Scientist: The target is a bacterial single-stranded DNA-binding protein, with this sequence: MLNKVMMTGRLTSEPVLTTEDDMRYCKFGIAVEQPKRRGIDTVGTDNFNCIAVEDNARAVNYLYSKGKQITFVGSLRKDANDSAVIVVEELHFSNKFTVKADVETGQIF

The starting design is a 75-residue minibinder: SKEKLRELKEALERLARSETEEEFRRNVEEAKRAAEKLDEEYQGNAEYIRRAFKKKDFDEVKFLARLLIKVIESQ

Backbone model:
């Protein structure tokens, strides 16, 4: 059955890579701007809960932080509380990225 | 330029196929040299990969190489 979501938005929370039962995942919120309405000076946002798993979770953790723009294709699912969650299936990247810095703590090269 | 970016992509592809520590070492250095012809963001990413190699985290090296390849391809 068809179940596809295509989204661009900004992360509302820091994506943290978590390992549980041999599965890696990354939960994050996304803010998506609503269409501009005539006569209204402000743009509203819709907030959604997202999850990425395995390689997508590692990629989100490496490339994204709170406030950064993210574009992806995914599917709309329900979590254990019967709340909507968007599952990341395919990330679409910018031209350039910087992997989050790893602090060198005196390791000899 | 597109030629310099293609050179980096090809170096990363070789890096992702590495099997021995010597192959990893050689291919990490090739990726670094290719990234030096590009801007600071690519140079930083290649340096991050090199640091993962120094920690002998070869799975991480391969993952990061494949990730950067995907970033390049989506351009």
């Amino acid at each position: 059955m068809l179940n596809k979501v295509m989204m661009t938005g900004r992360l509302t929370s820091e994506p943290v890579l978590t390992t549980e039962d041999d599965m890696r995942y990354c939960k994050f919120g996304i803010a998506v701007e609503q269409p501009k309405r005539r006569g209204i000076d402000t743009v509203g946002t819709d907030n959604f809960n997202c999850i990425a798993v395995e390689d997508n979770a590692r990629a989100v953790n490496y490339l994204y932080s709170k406030g950064k723009q993210i574009t992806f294709v995914g599917s709309l699912r329900k979590d254990a509380n019967d709340s909507a969650v968007i599952v990341v299936e395919e990330l679409h990247f910018s031209n350039k990225f910087t992997v989050k810095a790893d602090v060198e703590t005196g390791q000899i090269f | 330029s597109k030629e310099k970016l293609r050179e980096l992509k090809e170096a990363l592809e070789r890096l992702a196929r590495s099997e021995t520590e010597e192959e990893f070492r050689r291919n990490v250095e090739e990726a670094k040299r290719a990234a030096e012809k590009l801007d600071e963001e690519y140079q930083g990413n290649a340096e991050y990969i090199r640091r993962a190699f120094k920690k002998k985290d070869f799975d991480e090296v391969k993952f990061l190489a494949r990730l950067l390849i995907k970033v390049i391809e989506s351009q």

How does it sit?

Colleague: Binder helix 4 lies against the target helix bearing R58, Y62 and L63, and reaches target loop residues F93 and F97. Binder helix 3 also touches target Y62 and F97. All structures and effects here come from computational prediction, not measurement. Each mutant is compared with the template, the best design so far.

Scientist: Binder F63 rests against target D55, R58 and Y62. What does F to Q at position 63 do?

Colleague: It is predicted to destabilize the complex greatly. No reliable pose emerges, but polar glutamine probably cannot replace the ring's broad packing surface.

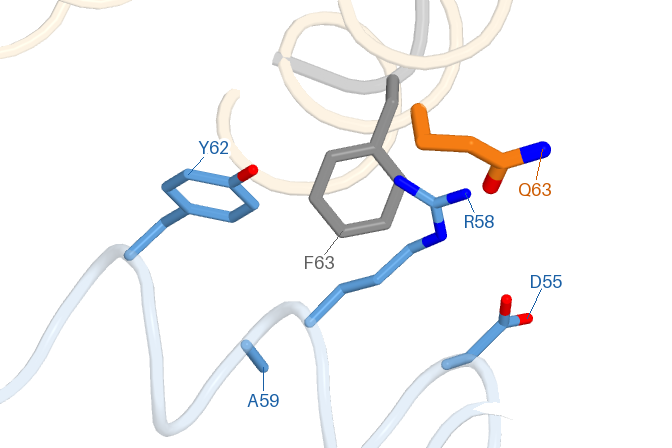
F to Q at position 63 near target D55, R58, A59 and Y62, with the old side chain gray, the new orange and target residues blue. Each close-up shows one of several predicted models, with close polar atoms joined by dashes; the description keeps to bonds found in a majority of the models.

Scientist: And K to R at position 55, a loop residue that grazes target E104?

Colleague: Predicted stability stays about the same. Arginine finds no lasting partner, suggesting a peripheral position.

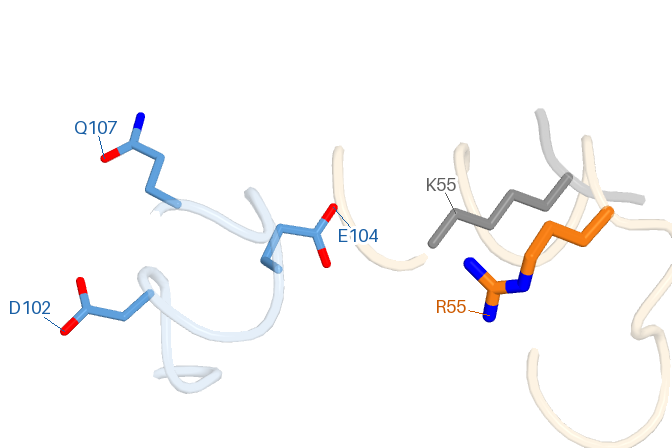
K to R at position 55, with target D102, E104 and Q107.

Scientist: Suppose K to A at position 55 and F to L at 63 join V to F at 71, where valine meets target F93 and F97.

Colleague: Strong destabilization is predicted, with no dependable pose. Losing one ring or crowding in another could be responsible.

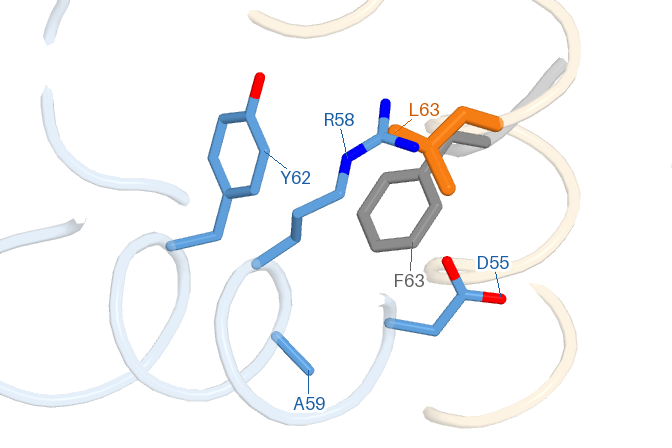
F to L at position 63, overlaid on the template pose near target D55, R58 and Y62.

Scientist: Binder L67, in helix 4, nestles among target A59, L63 and F93. What about L to M there?

Colleague: That is predicted to destabilize the complex. The placement becomes uncertain; perhaps this hydrophobic patch prefers branched leucine to flexible methionine.

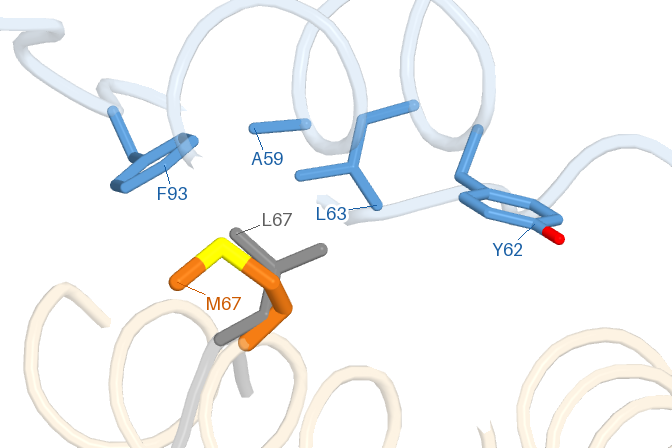
L to M at position 67, with target A59, Y62, L63 and F93.

Scientist: In helix 3, binder N45 touches target F97 and hydrogen-bonds to the backbone of F97 and V99. How does N to L at position 45 fare?

Colleague: It is predicted to stabilize the complex greatly and becomes the template. Leucine packs against target L63 and F97, while binder Y48 gains a hydrogen bond to the target K100 backbone. Burying nonpolar surface apparently outweighs the lost bonds.

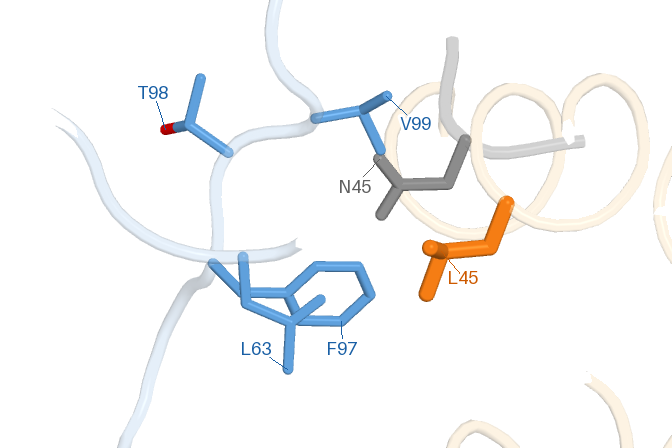
N to L at position 45, with target L63, F97 and V99.

Scientist: Binder R51 now pairs with target D102 and contacts Q107 and F109, while binder A52 has no steady partner. What of R to K at position 51 with A to L at 52?

Colleague: The pair is predicted to destabilize the complex. The binder shifts, lysine only brushes target residues 104 to 106, and leucine finds no lasting contact. Losing arginine's interactions may be the cost in this pose.

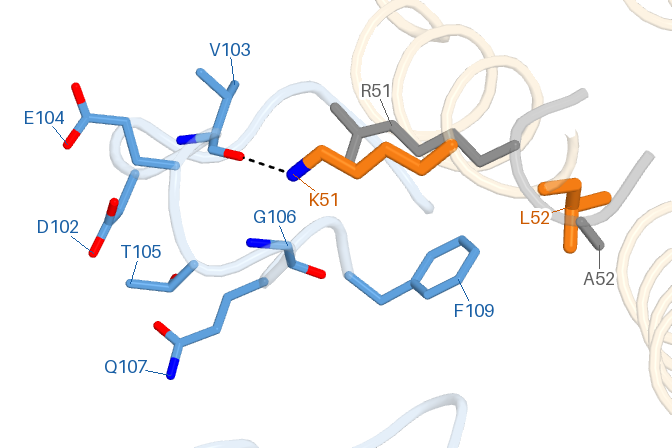
R to K at position 51 and A to L at 52, near target D102, E104, Q107 and F109.

Scientist: Take E to R at position 10, A to L at 52 and L to Y at 64. Of the old residues, only L64 steadily touches the target, at Y62.

Colleague: Together they are predicted to stabilize the complex, and all carry forward. In a shifted pose, binder Y64 lies against target R58 and Y62, and the backbones of binder Y48 and L52 hydrogen-bond to target Y62. Binder R10, in helix 1, has no steady contact. The added ring may help, though no substitution is isolated.

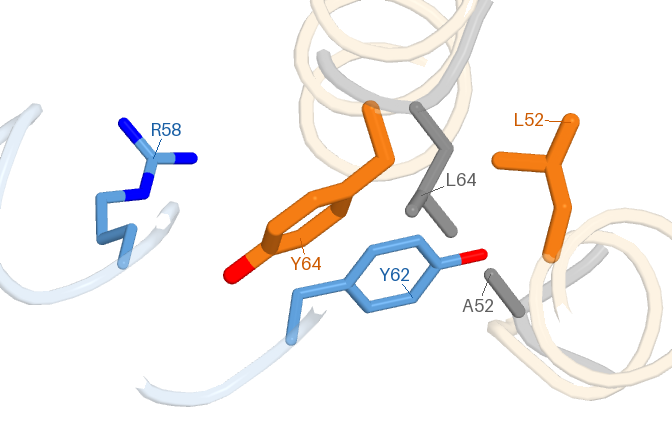
L to Y at position 64 and A to L at 52, overlaid in the new pose with target R58 and Y62.

Scientist: Binder G44 skims target F97, and binder R51 now touches target Y62 and bonds to its backbone. What about G to E at position 44 with R to K at 51?

Colleague: Stabilization is predicted, making this the template. Glutamate forms a salt bridge with target K96 and leans on F97, and binder Y48 also bonds to that K96. Binder K51 keeps arginine's contacts, so the new charge pair is a plausible but unproven cause.

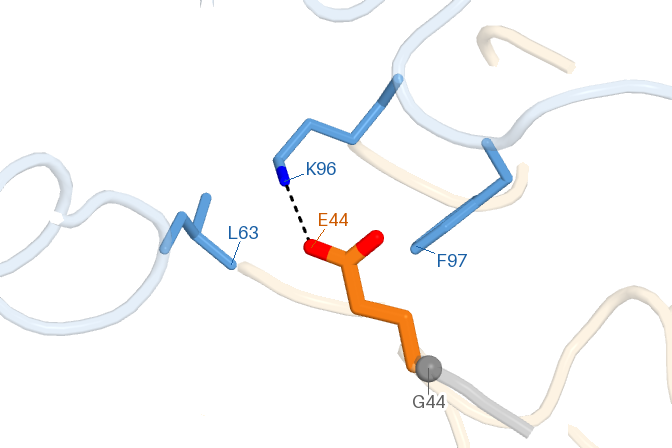
G to E at position 44, with target L63, K96 and F97.

Scientist: Consider E to D at position 41, which grazes target K100, with Y to F at both 48 and 64. Binder Y48 engages target Y62, L63 and K96; binder Y64 meets target R58 and Y62.

Colleague: This mutant is predicted to destabilize the complex sharply and has no trustworthy pose. The missing hydroxyls might matter, but the effects cannot be separated.

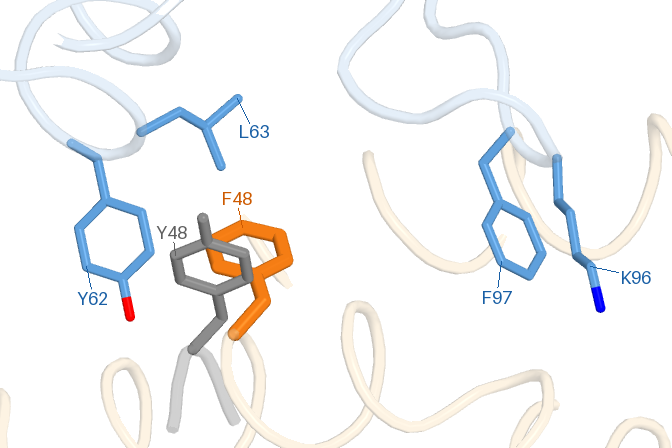
Y to F at position 48, with target Y62, L63, K96 and F97.

Scientist: What about E to K at position 44, the partner of target K96, plus F to M at 63, which covers target D55 and R58?

Colleague: The prediction is a large destabilization, with the placement unresolved. Lysine may repel target K96, and methionine lacks the ring's flat face.

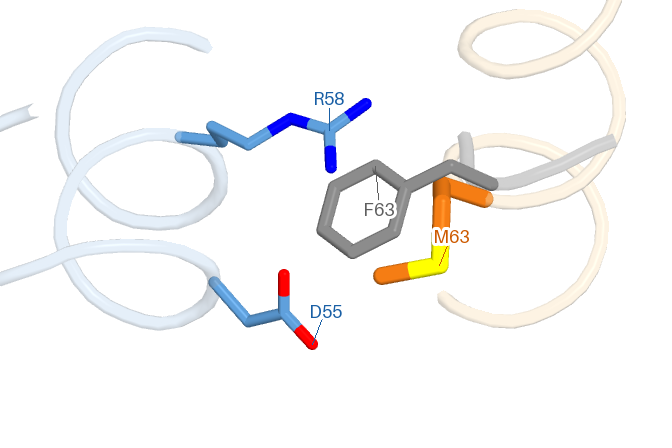
F to M at position 63, overlaid on the template pose near target D55 and R58.

Scientist: Binder L45 now rests on target F97. And L to F at position 45?

Colleague: It leaves predicted stability essentially unchanged, so leucine stays. The ring keeps that contact, and binder E44 gains a salt bridge to target K68. Either hydrophobic side chain seems adequate.

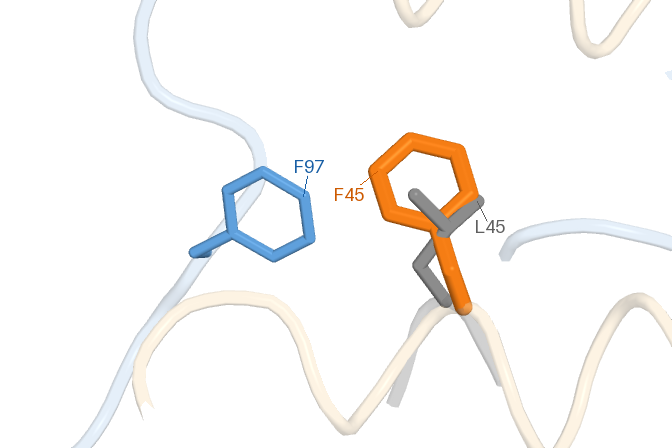
L to F at position 45, with target F97.

Scientist: How about E to S at position 44, Y to L at 48 and E to K at 60? The first two contact target K96, and binder E60 pairs with target R24 and R58.

Colleague: They are predicted to destabilize the complex severely. No clear pose results, but both acidic partners are gone, and lysine would probably face two repelling arginines.

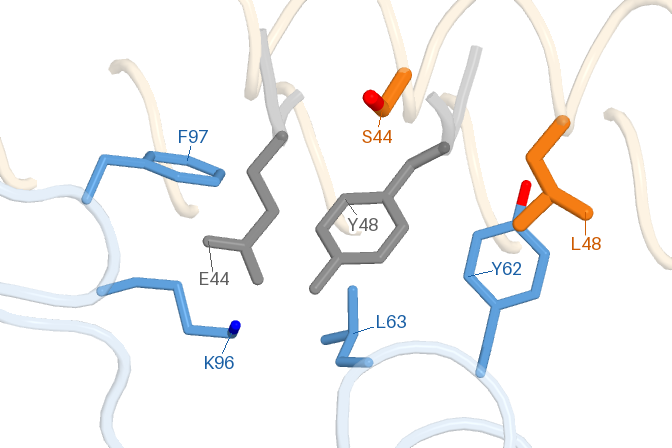
Y to L at position 48 and E to S at 44, overlaid on the template pose near target Y62, L63, K96 and F97.

Scientist: Binder L68, in helix 4, touches target Y62. What follows from L to F at position 68?

Colleague: Marked destabilization is predicted. The ring reaches target Y62 and L63, but the pose shifts, and binder E44 and Y48 lose target K96. The extra bulk probably displaces the binder.

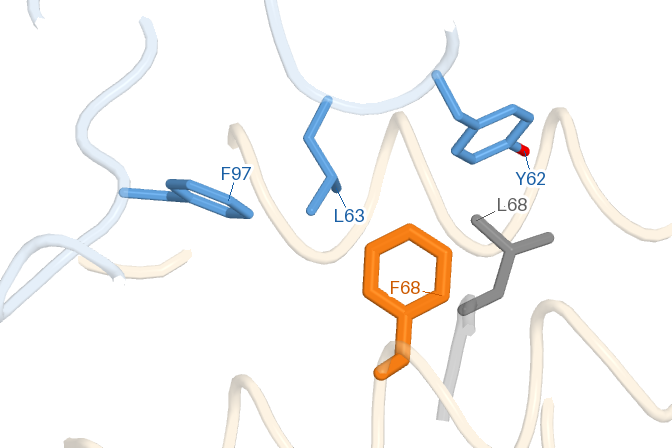
L to F at position 68, with target Y62, L63 and F97.

Scientist: And Y to L at position 48 alone? That tyrosine hydrogen-bonds to target K96 and the target L63 backbone.

Colleague: Predicted stability hardly moves, and the template stands. Leucine keeps the backbone bond to target Y62 and packs against target Y62, L63 and F97. The hydroxyl thus looks dispensable, and the earlier triple mutant containing this leucine likely suffers from its other substitutions or their combination.

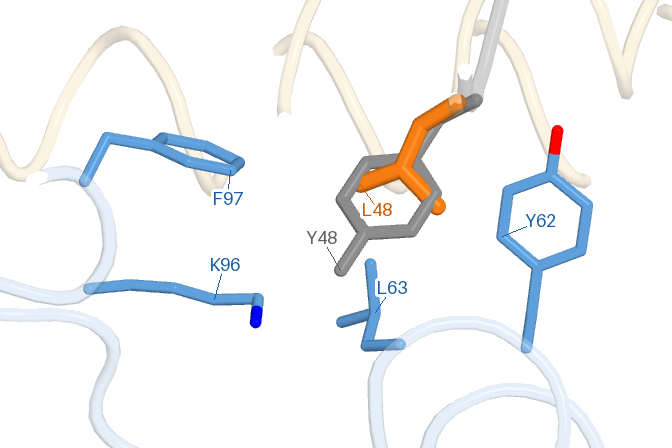
Y to L at position 48, with target Y62, L63, K96 and F97.

Scientist: What of Y to M at that same position 48, with K to W at 70, where lysine just reaches target F93?

Colleague: These are predicted to destabilize the complex greatly. Tryptophan lies on target L91 and F93, but the binder moves, methionine scarcely meets target Y62, and binder E44 loses its salt bridge. Either substitution could drive the shift.

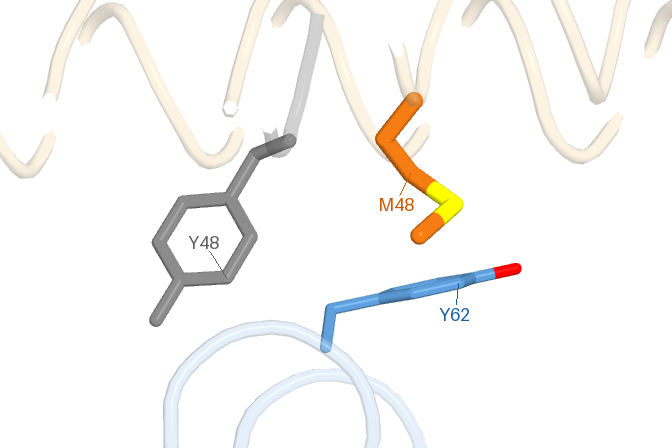
Y to M at position 48, overlaid in the new pose with target Y62.

Scientist: Binder V71 sits among target L63, F93 and F97. How does V to A at position 71 fare with K to G at neighboring 70?

Colleague: A large destabilization is expected. Alanine loses target L63, glycine only skims target T98, and binder E44 and Y48 release target K96. A smaller side chain may leave a gap, and glycine may loosen helix 4.

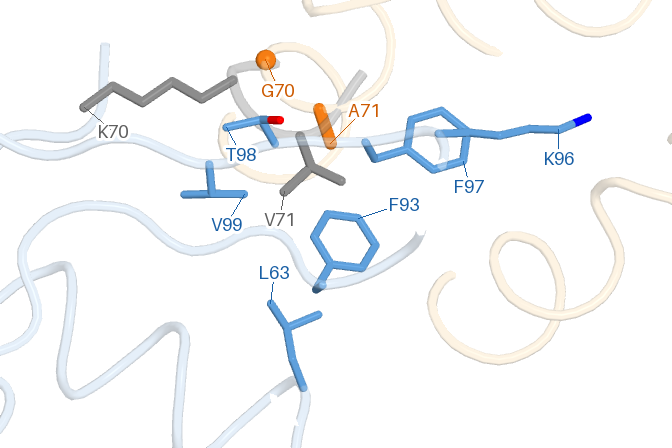
V to A at position 71 and K to G at 70, with target L63, F93, K96 and F97.

Scientist: And L to E at position 68, beside target Y62, with Q to H at 75? That glutamine bonds to the target F93 backbone and touches F97.

Colleague: The mutant is predicted to destabilize the complex strongly. Glutamate hydrogen-bonds to target Y62, which loses its bond to the binder L52 backbone, and histidine keeps only target F97. Burying a charge or losing those backbone bonds could explain it.

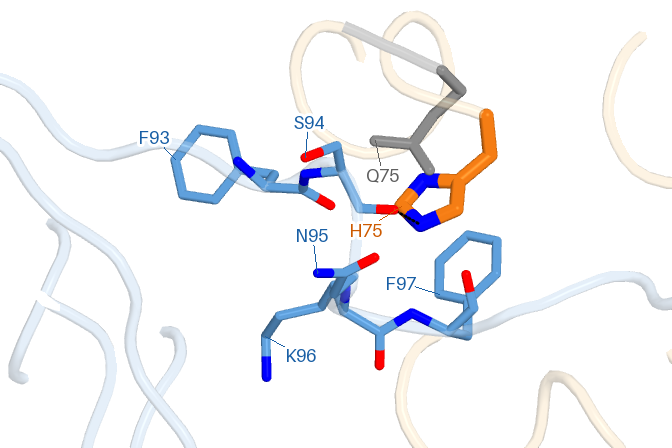
Q to H at position 75, with target F93, N95 and F97.

Scientist: Which design is best overall?

Colleague: The one carrying E to R at position 10, G to E at 44, N to L at 45, R to K at 51, A to L at 52 and L to Y at 64. Its confidently modelled complex is predicted to be far more stable than the starting one. Its sequence is: SKEKLRELKRALERLARSETEEEFRRNVEEAKRAAEKLDEEYQELAEYIRKLFKKKDFDEVKFYARLLIKVIESQ

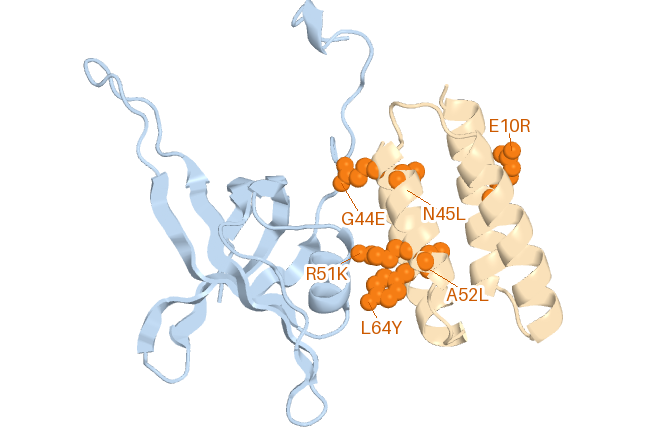
The final complex, with the target pale blue, the binder pale orange and substituted side chains as orange spheres.

Scientist: What does this target want from a binder?

Colleague: The predictions favor hydrophobic cover over target Y62, L63, F93 and F97. On the binder, that means leucine or phenylalanine at 45, tyrosine or leucine at 48, leucines at 67 and 68, and valine at 71. They also favor binder F63 and Y64 against target R58, backbone hydrogen bonds to target Y62, and binder glutamates at 44 and 60 facing target K96, R24 and R58, although several of these preferences rest on combined substitutions.

They disfavor glutamine at binder position 63, methionine at 67 and phenylalanine at 68. Less certainly, they argue against reversing those glutamates' charges, burying an acid at 68, or trimming the side chains at 70 and 71.